# Fitting a helical minibinder to a CGNR zinc finger protein

The site on this CGNR zinc finger domain-containing protein from Actinoplanes poses a mixed chemical problem. Aromatic and aliphatic side chains lie near acidic loop residues and exposed backbone, so a binder must cover greasy surface while accommodating polar groups that would otherwise face water.

Target sequence: MGQVAAGIDLSETNLLIAVANTGHDVSDELADIEAVSAWWASITGADVPPATTSVSVRGVERLRTLRSLIRRLAWGNNGIQLEPESAEEALFASLPLRPFVTGTKVGLRPAKATAAPIDVITAAGISALIHVTARPDWPRLKACRALDCGWVFVDGSRNMSRRWCDMGDCGNRAKGAAFRSRARQGRRTQQSAH

Starting binder, 88 residues: MEELIREYDRLSEKLSRLSRHLSSALAEYRAKLEELKAGEDIELTILQIFLNVIPFIEHTIRNMKAVIEKMREVIRKMEEEIEREERR

All structures and binding effects here are computed by prediction, not measured in a laboratory. Each step makes one or two swaps in the binder and is compared with the best design so far.

## Step 1: Ser24→Asp and Asn52→Tyr

Q: What do an acid in helix 1 and an aromatic ring in helix 2 do to the starting design?

A: The pair is predicted to be very harmful and is dropped. Originally, Ser24 touches target Met167, while Asn52 lies against target Phe153 and Val154 and hydrogen-bonds to the Val154 backbone. The variant cannot be placed reliably. Lost backbone bonding or a charge beside methionine could be responsible.

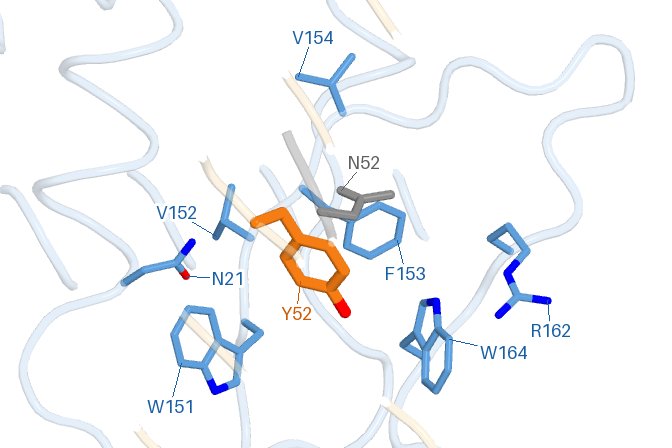
Asn52→Tyr near target Phe153 and Val154, with the old side chain gray, the new one orange and target residues blue. Each close-up shows one of several predicted models, with close polar atoms joined by dashes; the text counts only contacts that most of the models share.

## Step 2: Leu47→Ile

Q: Does moving a side-chain branch in helix 2 matter?

A: The variant is predicted to bind better and becomes the best design so far. Leu47 has no consistent partner, whereas Ile47 reaches target Ala5 and Leu10. Binder Ile46 and Phe50 also pick up target Met1. Branching nearer the backbone may suit this nonpolar patch.

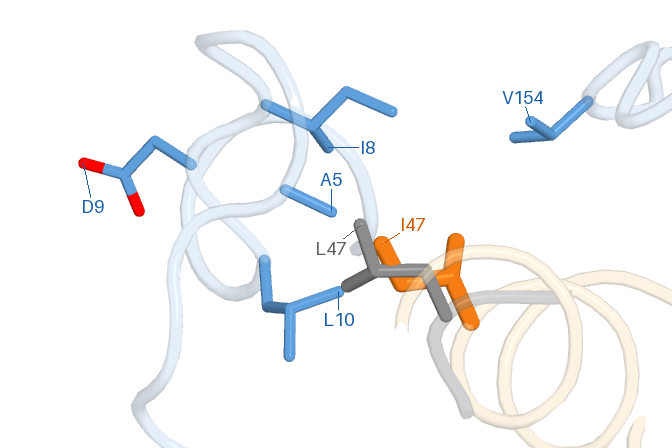
Leu47→Ile beside target Ala5, Leu10 and Val154.

## Step 3: His21→Gln

Q: How does an amide compare with a ring in helix 1?

A: This swap is expected to reduce affinity, so histidine stays. His21 rests against target Gly168 and hydrogen-bonds to its backbone; Gln21 only grazes target Asp25. Binder Ala25 also loses target Met167. The flat ring probably fits the glycine's exposed backbone better than a flexible amide does.

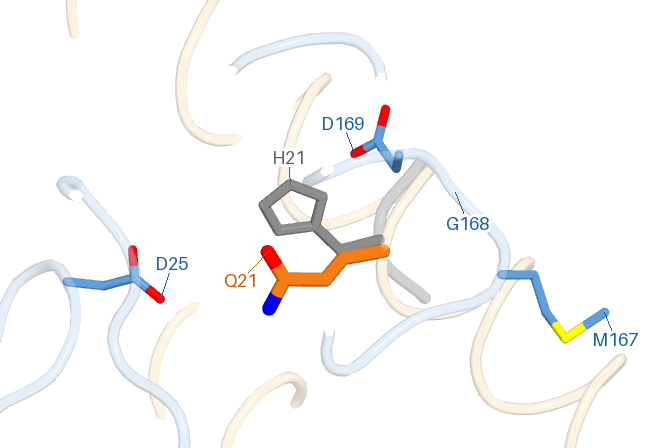
His21→Gln with target Asp25, Met167 and Gly168.

## Step 4: Leu51→Tyr

Q: What follows from enlarging this helix 2 side chain?

A: The design is predicted to bind far worse, and leucine is retained. Leu51 nestles among target Thr13, Asn14, Ile17 and Val154. With tyrosine, no dependable arrangement of the complex emerges, suggesting that the space is too tight for a rigid ring and its hydroxyl.

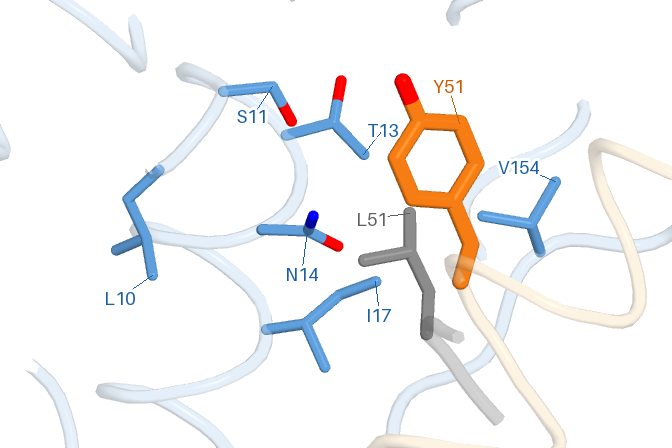
Leu51→Tyr among target Thr13, Asn14, Ile17 and Val154.

## Step 5: Phe56→Gln

Q: What happens when this helix 2 aromatic becomes polar?

A: A large reduction in affinity is expected, and the swap is rejected. Gln56 still touches target Trp151 and Met167, as Phe56 does, but binder Glu28 loses Met167, and binder Ile46 and Phe50 lose target Met1. An amide likely covers tryptophan and methionine less well than a broad nonpolar ring, even with the same partners.

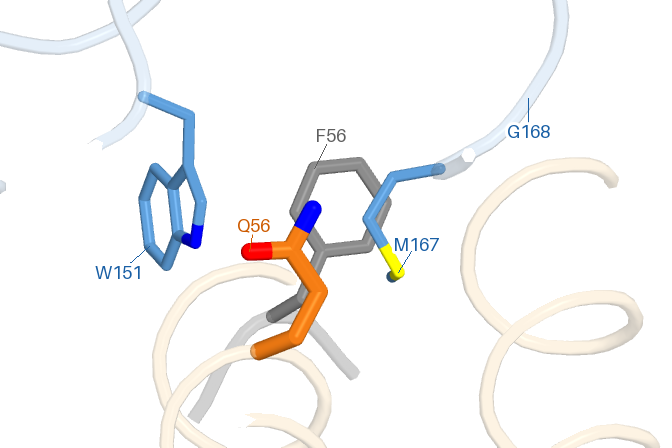
Phe56→Gln next to target Trp151 and Met167.

## Step 6: Phe56→Asp and His59→Tyr

Q: How does helix 2 fare with an acid and a phenol one turn apart?

A: Together they are predicted to be severely harmful, and neither is kept. Phe56 normally covers target Trp151 and Met167, while His59 touches target His24 and Trp151 and hydrogen-bonds to target Asp25. The variant's placement is uncertain. Burying an acid is plausibly costly, though tyrosine may contribute too.

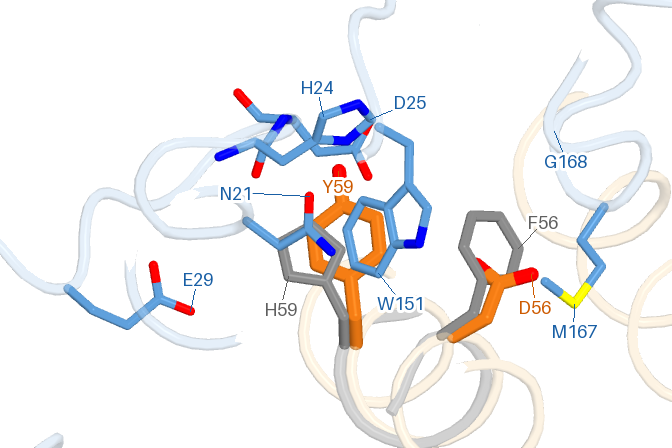
Phe56→Asp and His59→Tyr, overlaid on the earlier design's pose, near target His24, Asp25, Trp151 and Met167.

## Step 7: Glu40→Gln

Q: What is the effect of neutralizing this acid in the binder's loop?

A: The swap is predicted to be harmless but brings no gain, so Glu40 remains. Its salt bridge with target Arg158 disappears, and glutamine finds no lasting partner. The bridge apparently adds little, perhaps because water competes for both charges.

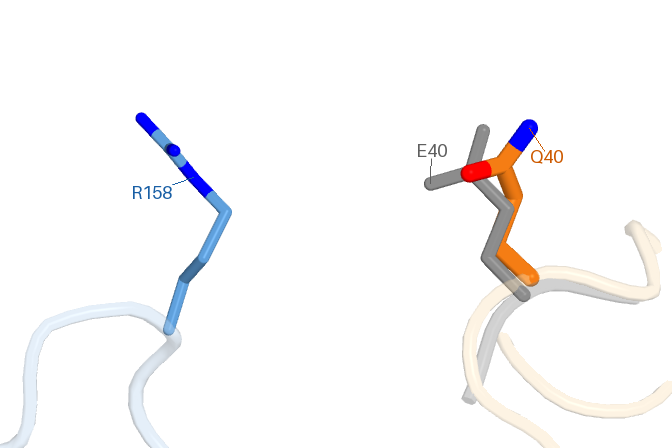
Glu40→Gln and target Arg158.

## Step 8: Leu44→Met and Asn63→Asp

Q: What comes of a longer side chain and a new acid in helix 2?

A: The combination is expected to enhance affinity, and both swaps are carried forward. Met44 settles against target Arg140 and Gly156, which leucine only brushes. Asp63 keeps asparagine's hydrogen bonds to the backbone of target Val26 and Ser27 and adds one to the Ser27 side chain, despite the like charge of nearby target Asp25. Binder His59 shifts its hydrogen bond from target Asp25 to Glu29. Either swap could account for the gain.

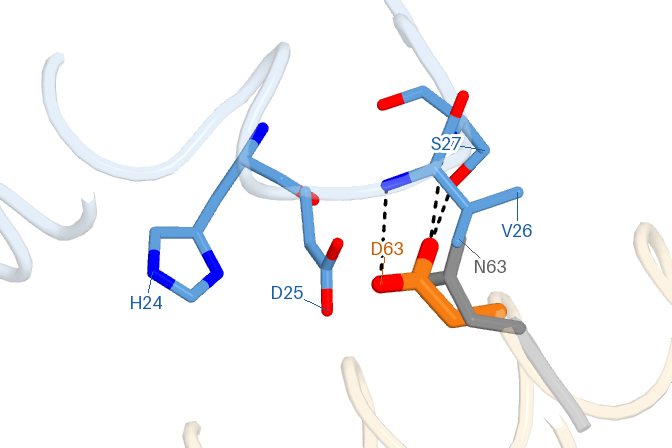
Asn63→Asp beside target Asp25, Val26 and Ser27.

## Step 9: Asp63→Phe

Q: How does a nonpolar ring compare with the acid here?

A: This variant is predicted to bind worse, so Asp63 stays. Phenylalanine removes the like-charge pairing and lies against target His24, Asp25 and Val26, but gives up the hydrogen bonds to target Val26 and Ser27. Those bonds, which both asparagine and aspartate can make, seem to outweigh the added surface contact.

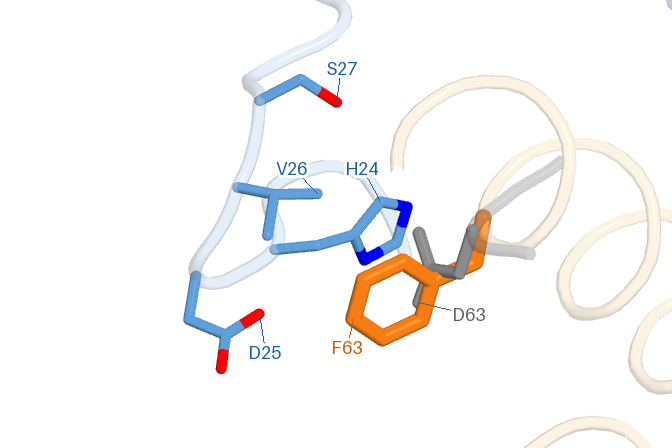
Asp63→Phe along target His24, Asp25, Val26 and Ser27.

## Step 10: Glu43→Met and His59→Tyr

Q: What results from making both helix 2 positions less polar?

A: Affinity is expected to fall sharply, and the pair is discarded. Glu43 touches target Ala5 and hydrogen-bonds to the target's Ala6 backbone; Met43 does neither. Tyr59 contacts target Asn21, His24 and Trp151 but lacks histidine's hydrogen bonds to target His24 and Glu29. Binder Asp63 loses its hydrogen bonds too. Tyrosine may be displacing the target loop, though its effect is not isolated.

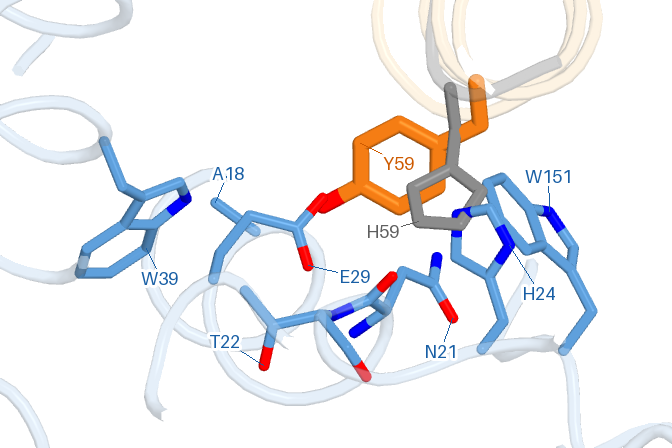
His59→Tyr among target Asn21, His24, Glu29 and Trp151.

## Step 11: His21→Leu and Ala25→Phe

Q: How does the target respond to greasier side chains on helix 1?

A: The design is predicted to bind much worse and is set aside. His21 bonds to the backbone of target Gly168, and little Ala25 sits against target Met167. The variant has no trustworthy binding position. Leucine cannot supply that hydrogen bond and phenylalanine may crowd the methionine, so either could be at fault.

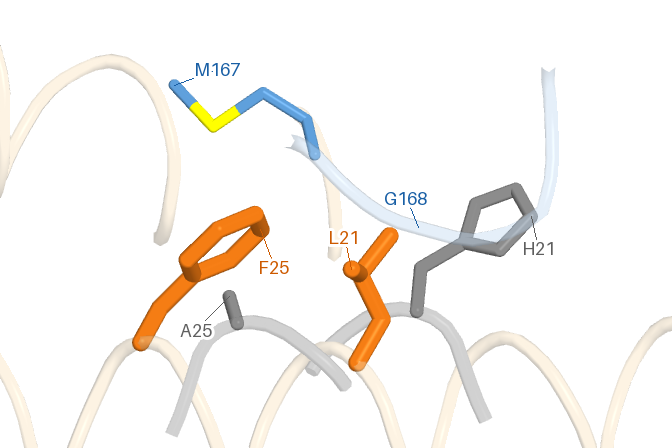
His21→Leu and Ala25→Phe near target Met167 and Gly168.

## Step 12: Asn52→Phe and His59→Asp

Q: What do a ring and an acid do at these helix 2 sites?

A: They are predicted to be very harmful together, and both are dropped. The complex is too uncertain for new contacts to be read. Phenylalanine cannot reproduce Asn52's hydrogen bond to the target's Val154 backbone, and aspartate would put negative charge where His59 bonds to target Glu29. Both are plausible costs.

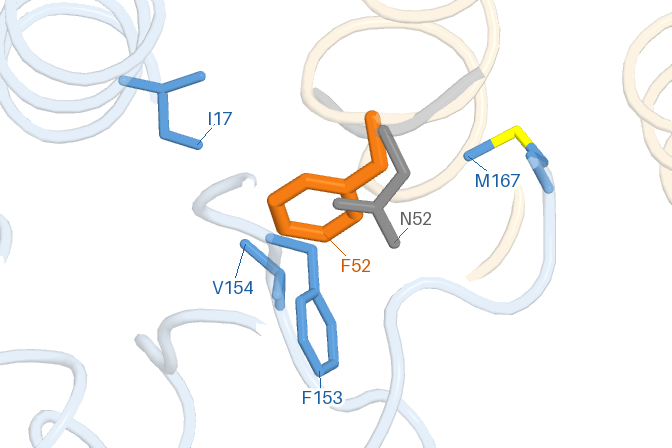
Asn52→Phe, overlaid on the earlier design's pose, near target Ile17, Phe153 and Val154.

## Step 13: Ser16→Ala

Q: Does removing a hydroxyl from helix 1 make a difference?

A: Predicted binding is essentially unchanged, and the best design so far keeps serine. Neither residue holds a contact with the target. Elsewhere, binder Ile46 gains target Val4 and binder Arg62 loses some contact with target Glu29, with no evident net effect.

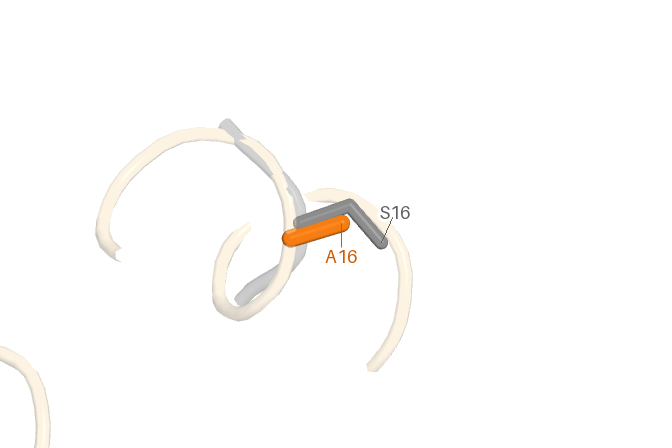
Ser16→Ala, with no target residue close enough to be drawn.

## Step 14: Met44→Asp and Phe56→Ser

Q: What is the result of two short polar side chains in helix 2?

A: The pair is expected to reduce affinity greatly and is rejected. Asp44 loses methionine's contacts with target Arg140 and Gly156 and forms no salt bridge in return. Ser56 scarcely reaches target Trp151 and Met167. Binder His21 and His59 now touch Met167, while binder Ala25 and Glu28 lose it. The loss of nonpolar cover fits step 5, but the swaps cannot be weighed separately.

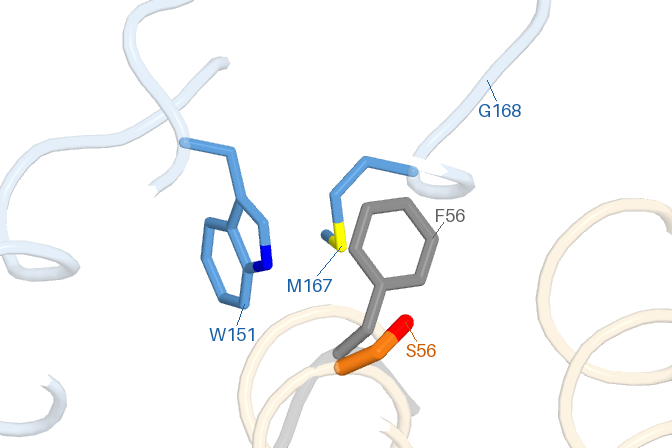
Phe56→Ser facing target Trp151 and Met167.

## Step 15: Glu28→Asp and Glu43→Ser

Q: How does shortening a glutamate on each helix turn out?

A: The variant is predicted to bind worse, so both glutamates stay. Glu28 lies against target Met167, which Asp28 hardly reaches, and binder Ala25 loses that partner too. Ser43 gives up Glu43's contact with target Ala5 and its backbone hydrogen bond to target Ala6. Reach probably matters at one or both positions.

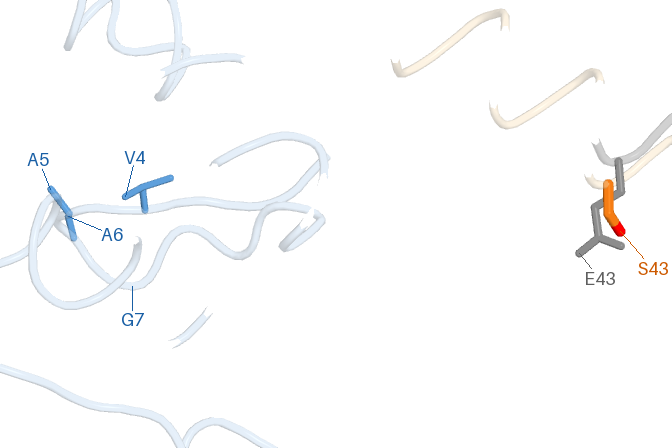
Glu43→Ser near target Ala5 and Ala6.

## Step 16: His59→Lys

Q: What does a flexible, positively charged side chain do here?

A: The swap is predicted to be helpful and is kept. Like histidine, Lys59 touches target His24 and Trp151 and hydrogen-bonds to the His24 backbone. It adds hydrogen bonds to the backbone and side chain of target Ser27, and replaces the hydrogen bond to target Glu29 with a salt bridge. Its charge may also offset binder Asp63, now close to Glu29 as well.

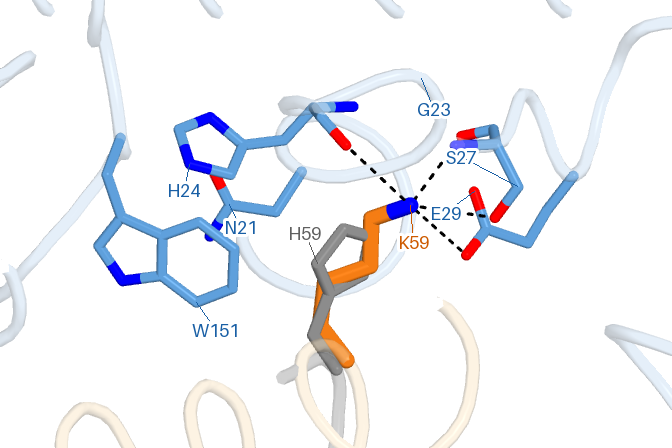
His59→Lys among target His24, Ser27, Glu29 and Trp151.

## The resulting design

The best design overall carries Leu44→Met, Leu47→Ile, His59→Lys and Asn63→Asp. It is predicted to bind far better than the start, with a confidently modelled interface.

Final sequence: MEELIREYDRLSEKLSRLSRHLSSALAEYRAKLEELKAGEDIEMTIIQIFLNVIPFIEKTIRDMKAVIEKMREVIRKMEEEIEREERR

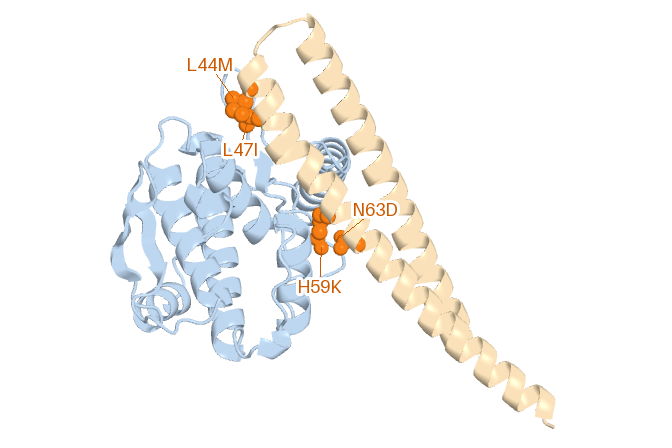
The whole final complex, with the target pale blue, the binder pale orange and side chains that differ from the start as orange spheres.

## What this target wants from a binder

The predictions favor a closely fitted nonpolar core on helix 2: Leu51 against target Ile17 and its neighbors, aromatic Phe56 over target Trp151 and Met167, and Ile47, which finally rests on target Val154. Met44 reaches target Arg140 and Gly156, though its benefit is seen only together with Asp63.

Around that core, they favor polar groups matched to the target's backbone and charges: Lys59 for target His24, Ser27 and Glu29, a small hydrogen-bond acceptor at binder position 63 for target Val26 and Ser27, and His21 by target Gly168. Asn52, bonded to the target's Val154 backbone, and the long Glu28 and Glu43 appear worth keeping, although they are changed only in pairs. Binder positions 16 and 40 tolerate the modest swaps tried.

The predictions argue against a polar residue at binder position 56 and against tyrosine at 51 or phenylalanine at 63. With less certainty, they also disfavor aromatics at binder positions 25 and 52, and tyrosine or aspartate at 59.